Designing a nanobody against a molybdopterin synthase sulfur carrier subunit

The binder covers a patch of helices and loops on the molybdopterin synthase sulfur carrier subunit from Actinomycetota, where acidic side chains and arginines lie among glycines and nonpolar residues. All structures and binding effects described here are computed by a prediction model, not measured in a laboratory.

Target sequence: MAKALVRLPVGIAGPEGPARLECEGRTVGDALAACVAGQPRLRTRIFREDGSVWVGIFVNGHNIRQGGGLDTPLRDGDEIRLLPPIAGG

Starting nanobody: QVQLVETGGGLVQTGGSLRLSCKASGRTDSLRTAGWFRQAPGKERDFVAKILIKIGIKTYADSVKGRFTISRDNASNMVYLLMNNLKPEDTAVYYCAASESYADGLYEESDYNYWGQGTQVTVSS

This is the structural model for those sequences.
């Protein structure tokens, strides 16, 4: 288990939601699952009904789509940055 | 190693209900997606439903949406498929499947690493 800092823009967290959450997981997907468990309203803002993601996801500045996706491993202190969906998707 | 065992199949009349169960054993804490597939005689094994185990998001094939419900009890390592308003075209061998991955899609037989032996569901008219 790794403790990661998840950074949430207002478009995902909402105006009263947290800009940052500390979430644990072995992978990006696990950490986001932990975030959703603590903040259930985030589930539909991050995940589509089929389990894919709406949002761009970067770990330490690197887009996870160009690597292991939600299966990307985490280390303690990693930063996960979420970006709002791109137009057209 | 993960082993999956389905139970709950049987014969039921059109309009009836059944609940299928899938017990996972072995190294189950690495599982991230569970699903149900079905295979009618002479046909391919088709996607029915999946659940992201840790996230809780559920996805259904169009043909069963509104009638079937997938769920999971993480404490017992059980995955369920509640099938309501059954029709003769639902007759098939039903298979539980699991993956250690969140991977996109997971609608195809080849996307899953672990499979049960299947349980027969027969819906009479």
């Amino acid at each position: 288990m790794a403790k990661a800092l998840v950074r949430l823009p207002v478009g995902i967290a909402g105006p009263e939601g947290p800009a940052r959450l500390e979430c644990e997981g072995r992978t990006v997907g696990d950490a986001l699952a932990a975030c959703v468990a603590g903040q259930p309203r985030l589930r539909t803002r991050i995940f589509r009904e089929d389990g894919s993601v709406w949002v761009g996801i970067f770990v330490n500045g690197h887009n996870i789509r160009q690597g292991g996706g939600l299966d990307t491993p985490l280390r303690d202190g990693d930063e996960i940055r979420l970006l709002p969906p791109i137009a057209g998707g | 190693q993960v082993q999956l065992v389905e139970t709950g199949g049987g014969l039921v009349q059109t309009g009836g209900s059944l609940r299928l169960s899938c017990k996972a054993s072995g190294r189950t804490d690495s599982l991230r997606t569970a699903g149900w597939f079905r295979q009618a005689p002479g046909k391919e094994r088709d996607f029915v439903a999946k659940i992201l185990i840790k996230i809780g998001i559920k996805t259904y094939a169009d043909s069963v949406k509104g009638r079937f419900t997938i769920s999971r009890d993480n404490a017992s390592n059980m995955v369920y498929l509640l099938m309501n308003n059954l029709k003769p075209e639902d007759t098939a061998v039903y298979y539980c499947a699991a993956s250690e991955s969140y991977a996109d899609g997971l609608y195809e037989e080849s996307d899953y690493n672990y499979w049960g032996q299947g349980t027969q569901v027969t819906v009479s008219s």

Residues are numbered sequentially along each chain, without an antibody numbering scheme. Each step makes substitutions in the parent, the best design so far, and is compared with it.

Step 1. We begin with K54G/N113D. The binder's Lys54, in CDR2, packs against and forms a salt bridge with the target's Asp30, while its Asn113, in CDR3, has no stable contact. The result is a predicted loss, and the parent stays. No reliable pose emerges. Removing the salt bridge is a plausible cause, though the substitutions are not separated.

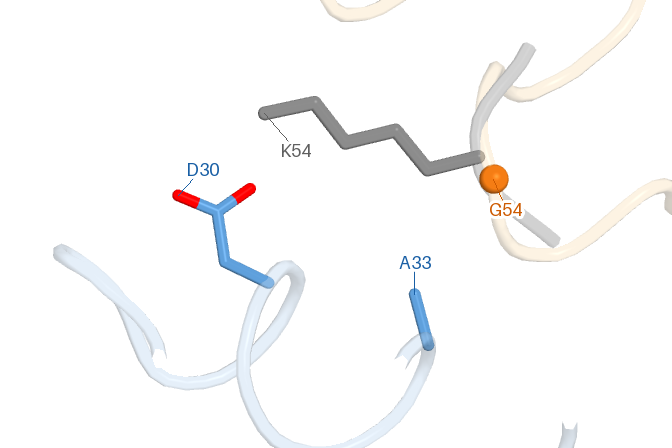
K54G beside the target's Asp30 and Ala33, with the old side chain in gray, the new in orange and target residues in blue. The close-ups each come from a single predicted structure, whose polar contacts are dashed; only those that persist from model to model count as bonds in the text.

Step 2. S101H replaces a CDR3 serine that hydrogen-bonds to the target's Asp71. The variant is about level with the parent by the score and is not kept. Histidine preserves the bond and adds packing on Asp71, apparently to little effect.

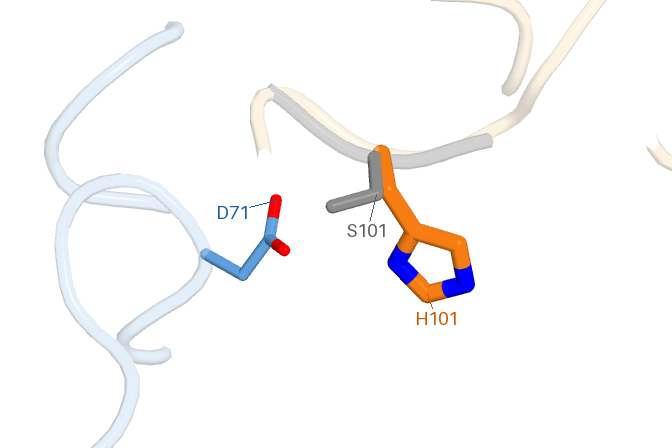
S101H beside the target's Asp71.

Step 3. In K58T/E108R, the binder's Lys58 in CDR2 only grazes the target's Glu49, and its Glu108 in CDR3 has no lasting contact. The pair outperforms in silico and becomes the parent. Thr58 still grazes Glu49 and Arg108 finds no steady partner, so the contacts do not explain the gain.

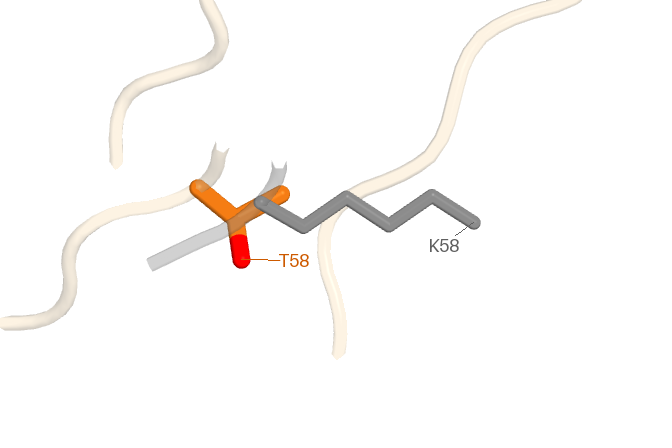
K58T, with no target residue near enough to draw.

Step 4. Y102R replaces a CDR3 tyrosine that rests on the target's Gly29, Asp30 and Leu70, hydrogen-bonds to Asp30, and bonds through its backbone to Asp71. This is predicted to weaken binding greatly, and the parent stands. The model cannot place the variant with confidence. Even among acidic residues, a flexible positive side chain seems a poor replacement for a flat ring and its hydroxyl.

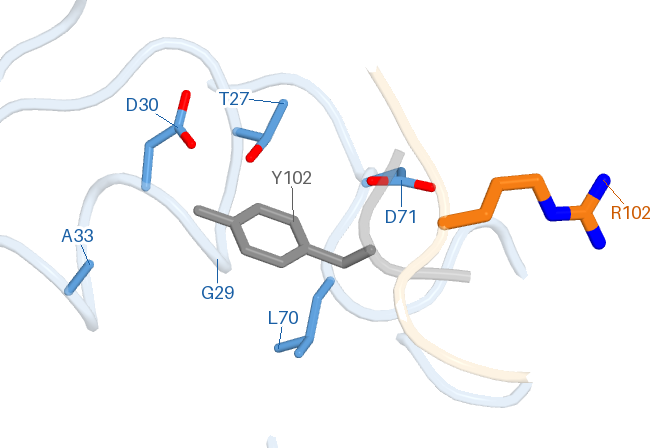
Y102R overlaid on the parent's pose, near the target's Gly29, Asp30, Leu70 and Asp71.

Step 5. Next comes R32Q/G56E/I57E. The binder's Arg32, in CDR1, forms a salt bridge with the target's Asp30. In CDR2, the Gly56 backbone bonds to the target's Arg43, and Ile57 lies against its Phe47, Glu49, Asp50 and Gly51. A large predicted loss leaves the parent in place. There is no dependable pose; losing the bridge and bringing negative charge toward an acidic loop may both contribute.

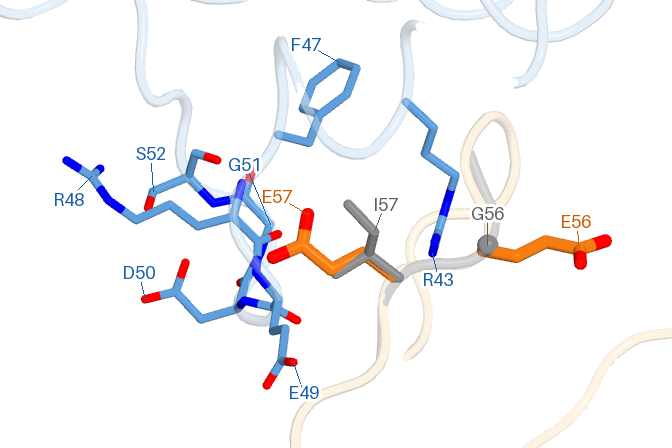
G56E/I57E overlaid on the parent's pose, near the target's Arg43, Phe47, Glu49 and Asp50.

Step 6. R32K/I57Y revisits the arginine paired with the target's Asp30 and the isoleucine on its Phe47 loop. The variant is far inferior by the score and is dropped. Its pose is unresolved. Lysine keeps the charge but lacks arginine's reach and forked end, and tyrosine may be too bulky; either could be responsible.

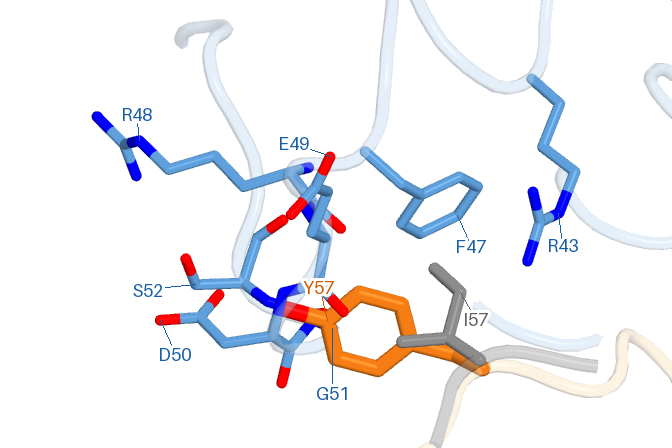
I57Y overlaid on the parent's pose, near the target's Phe47, Glu49, Asp50 and Gly51.

Step 7. A34S/K54G/T58S changes the binder's Ala34, a CDR1 residue without steady contact, Lys54, which bridges to the target's Asp30, and Thr58, which brushes its Glu49. The variant underperforms in silico and is set aside. Ser34 and Ser58 behave like their predecessors, but Gly54 only skims the target's Ala33. As in step 1, the missing salt bridge is the likely cost.

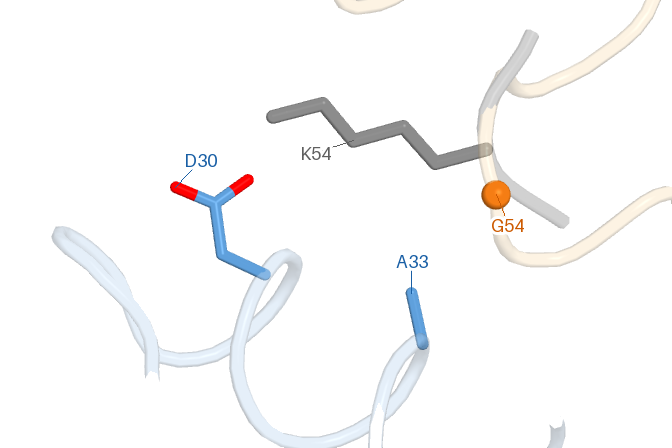
K54G near the target's Asp30 and Ala33.

Step 8. R27V/R32K/Y102F alters the binder's Arg27, in CDR1 near the like-charged target Arg26, along with Arg32 and Tyr102, which both bond to the target's Asp30. Binding is predicted to weaken sharply, so the parent remains. No trustworthy pose results. Any relief of repulsion may be outweighed by disturbing the bonds to Asp30.

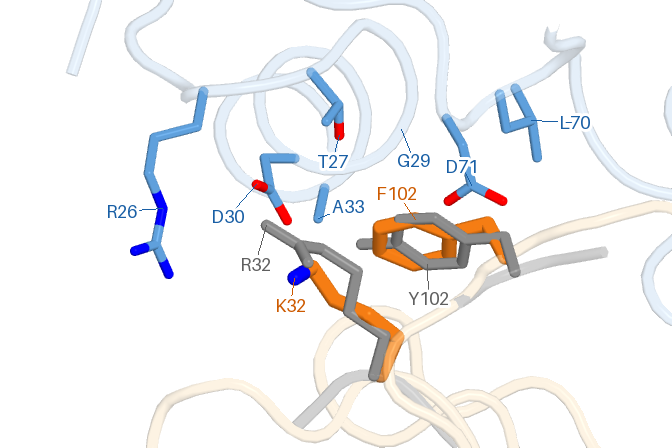
R32K/Y102F near the target's Arg26, Asp30, Leu70 and Asp71.

Step 9. L52H/K54V replaces the CDR2 leucine lying on the target's Gly51 and the lysine paired with its Asp30. The variant underperforms badly in silico and is discarded. Its placement is uncertain. Valine cannot form a salt bridge, and polar histidine may suit the glycine surface less well.

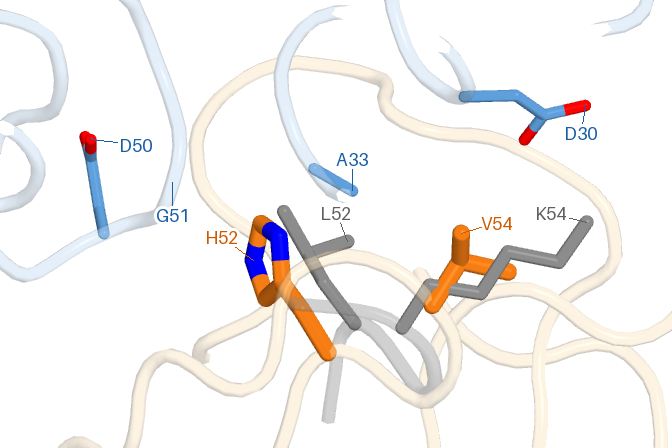
L52H/K54V near the target's Asp30, Ala33, Asp50 and Gly51.

Step 10. R27K/R32E changes the CDR1 arginines, the first near the target's Arg26 and the second bridging to its Asp30. The predicted loss is large, and the parent is retained. The model settles on no pose, plausibly because glutamate turns attraction to Asp30 into repulsion.

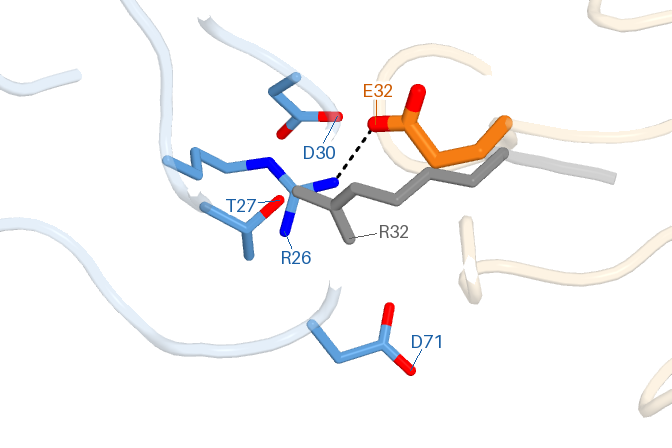
R32E near the target's Arg26, Thr27, Asp30 and Asp71.

Step 11. In T33I/G56I/S101H, the binder's Thr33 in CDR1 has no steady contact, its Gly56 backbone bonds to the target's Arg43, and its Ser101 bonds to the target's Asp71. This combination is superior by the score and becomes the parent. Ile33 has no steady partner, Ile56 grazes Arg43, and His101 packs on Asp71. The binder's Lys50 and Thr59 gain hydrogen bonds to the backbone of the target's Asp50 and Glu49, respectively, while its Ile57 leaves the target's Gly51. CDR2 may have settled more favorably, but no single substitution can be credited.

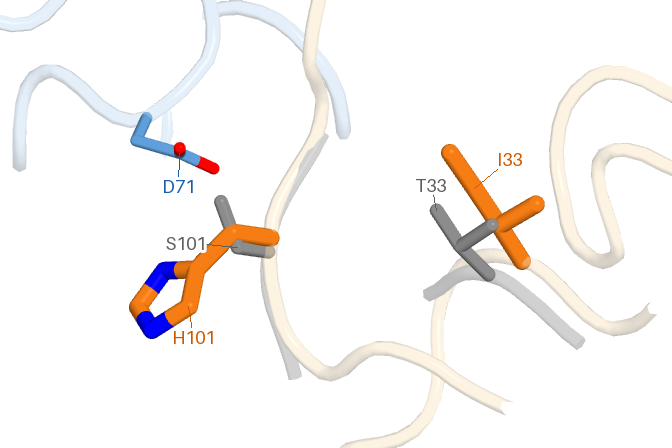
T33I/S101H, with the target's Asp71.

Step 12. L52F/I56N changes the binder's Leu52, on the target's Gly51, and Ile56, at the edge of its Arg43. Predicted binding is essentially unchanged, and the parent stays. Phe52 covers the target's Asp50 as well as Gly51, and Asn56 still grazes Arg43, but the binder's Lys50 loses its hydrogen bond. These effects may cancel.

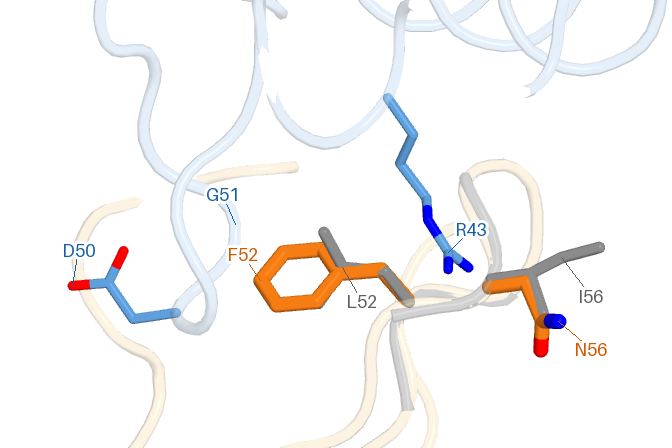
L52F/I56N near the target's Arg43, Asp50 and Gly51.

Step 13. L106G removes a CDR3 side chain with no stable target contact. It brings a predicted gain and is carried forward. Gly106 makes no steady contact either, but the backbone of the binder's Ala103 now bonds to the target's Asp71. Glycine's conformational freedom may let the loop reach this arrangement.

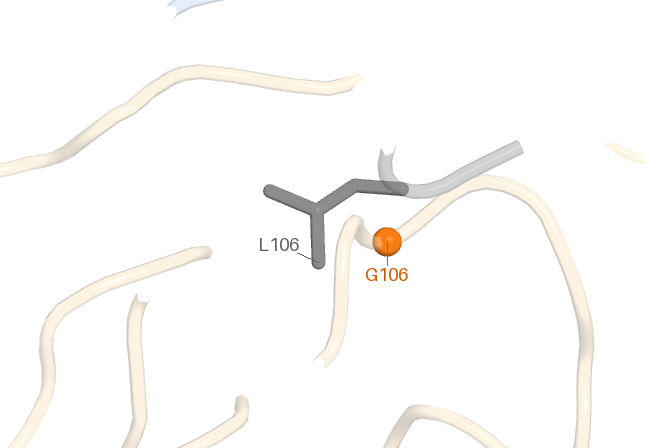
L106G, with no target residue within drawing range.

Step 14. L52G/I56V/Y107K changes the binder's Leu52, on the target's Gly51, plus Ile56 and the CDR3 residue Tyr107, which lightly touch the target's Arg43 and Asp50. The variant is far inferior by the score and is not adopted. Val56 still grazes Arg43, but Gly52 and Lys107 lose contact. The binder's Tyr102 gains a bond to the target's Gly29 backbone, yet its Asp29, Lys54 and Ile55 lose their bonds to the target's Arg26, Asp30 and Arg43, respectively. Stripping away packing may loosen the wider interface.

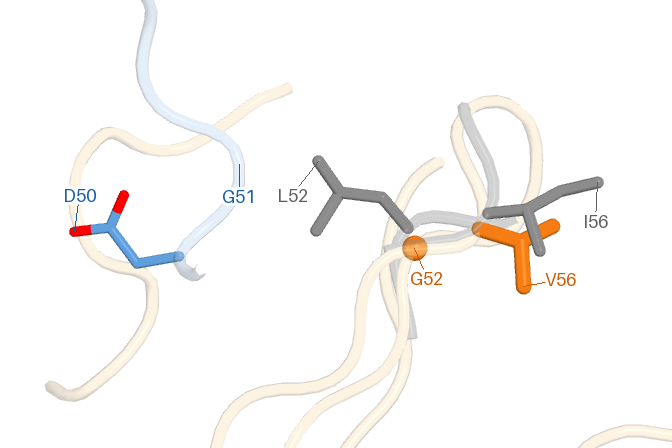
L52G/I56V near the target's Asp50 and Gly51.

Step 15. R32I/Y107N replaces the binder's Arg32, paired with the target's Asp30, and Tyr107, which brushes its Asp50. Binding is predicted to weaken, and the parent holds. Ile32 only grazes Asp30 and Asn107 has no steady contact. A new bond from the binder's Tyr102 to the target's Gly29 backbone apparently cannot make up for the salt bridge.

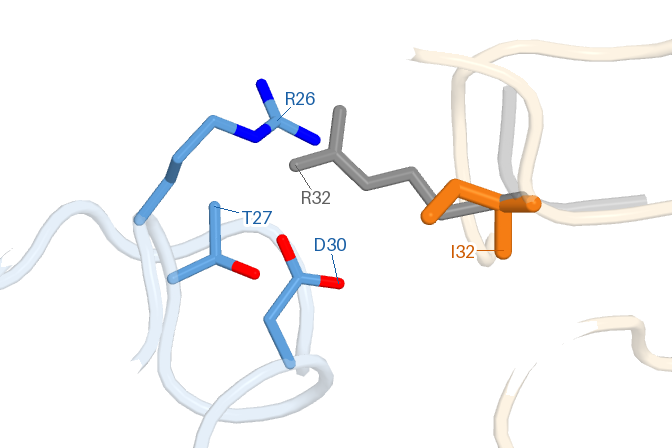
R32I near the target's Arg26, Thr27 and Asp30.

Step 16. R32H/I57H/Y107R alters the same binder positions plus Ile57, which now rests on the target's Arg43, Phe47 and Glu49. The predicted loss is large, and the variant is dropped. No credible pose forms. Histidine, short and mostly neutral, probably reproduces neither arginine's salt bridge nor isoleucine's nonpolar fit.

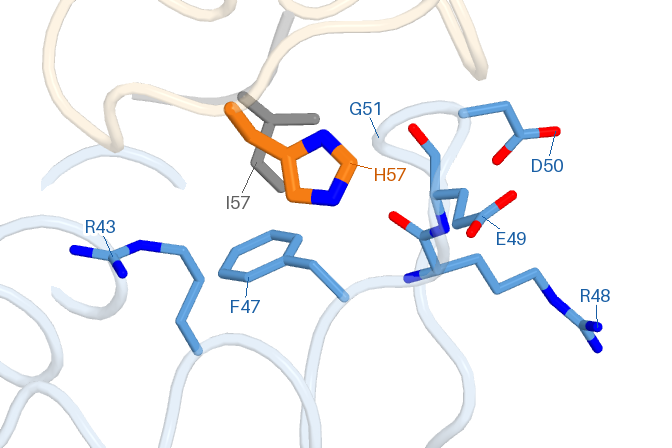
I57H near the target's Arg43, Phe47 and Glu49.

Step 17. R32A/L52I/Y107D changes the binder residues that bridge to the target's Asp30, cover its Gly51 and skim its Asp50. The variant underperforms heavily in silico, leaving the parent unchanged. Ile52 still covers Gly51, but Ala32 and Asp107 have no steady contact. The binder's Ile57 trades the target's Arg43 for Asp50, and its Asp29 and Ala103 lose their bonds to the target's Arg26 and Asp71. Losing Arg32 is again a likely contributor.

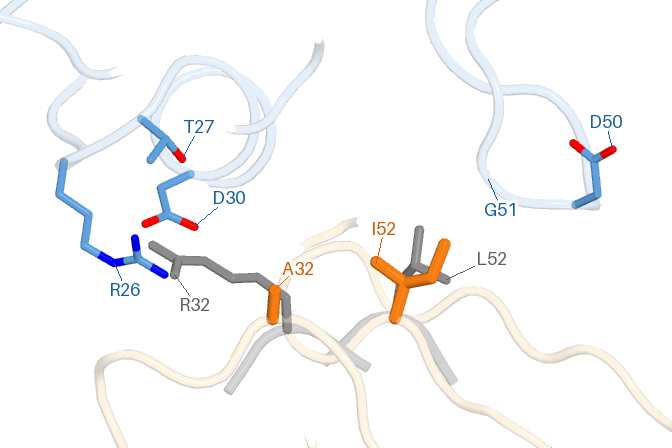
R32A/L52I near the target's Asp30, Asp50 and Gly51.

Step 18. In D29N/I57L/Y102F, the binder's Asp29 in CDR1 forms a salt bridge with the target's Arg26, its Ile57 packs on the target's Arg43, Phe47 and Glu49, and its Tyr102 packs on the target's Gly29, Leu70 and Asp71 while bonding to Asp30 and Asp71. A large predicted loss follows, and the parent is kept. Asn29 loses contact, Leu57 retains only Arg43, and Phe102 keeps its packing and backbone bond but no longer bonds to Asp30. The binder's Ile55 and Ala103 lose backbone bonds, its Arg32 nears the like-charged target Arg26, and its Lys50 packs on the target's Asp50. Each conservative substitution seems to give up something specific: a charge, a shape or a hydroxyl.

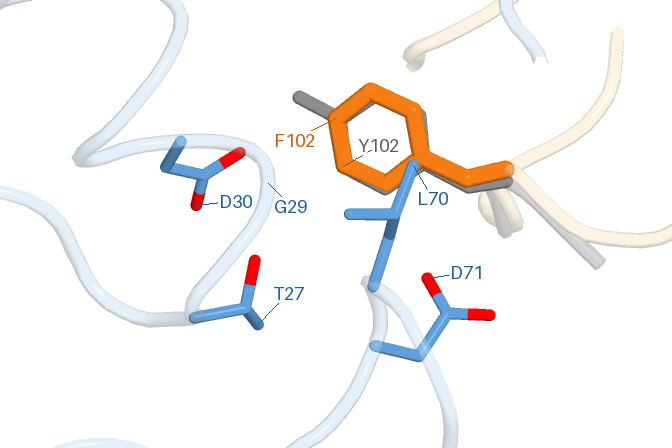
Y102F near the target's Gly29, Asp30, Leu70 and Asp71.

The best design is the one from step 13, carrying T33I/G56I/K58T/S101H/L106G/E108R. It is far superior to the start by the score, with a moderately confident predicted interface.

Final nanobody: QVQLVETGGGLVQTGGSLRLSCKASGRTDSLRIAGWFRQAPGKERDFVAKILIKIIITTYADSVKGRFTISRDNASNMVYLLMNNLKPEDTAVYYCAASEHYADGGYRESDYNYWGQGTQVTVSS

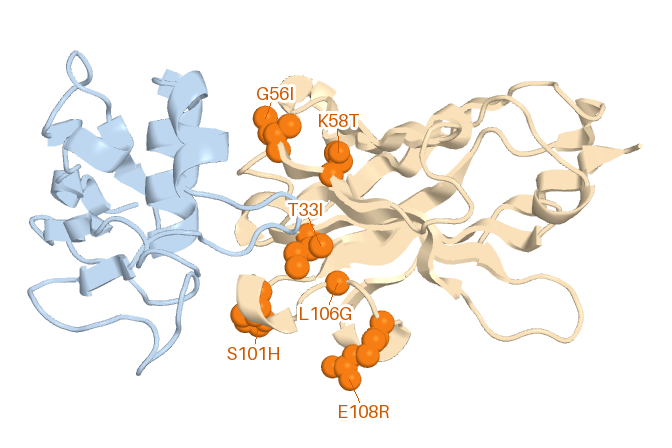
The whole final complex, with the target in pale blue, the binder in pale orange and side chains that differ from the start as orange spheres.

The predictions favor a binder that surrounds the target's Asp30, using arginine at binder position 32, lysine at 54 and tyrosine at 102. They also favor nonpolar packing, with the binder's Leu52 on the target's Gly51, Ile55 on its Ala33 and Phe47, and Ile57 on its Arg43, Phe47 and Glu49. Around these, the binder's Asp29 pairs with the target's Arg26, its Lys50 and Thr59 bond to the target's backbone at Asp50 and Glu49, and its CDR3 backbone bonds to the target's Asp71.

The predictions disfavor replacing the binder's Arg32, Lys54, Ile57 or Tyr102, even conservatively, although only Tyr102 is tested alone. Binder position 52 appears to tolerate phenylalanine, while variants with glycine or histidine there fare poorly. The predicted gains come from peripheral positions, such as glycine at 106, that leave the main contacting side chains intact.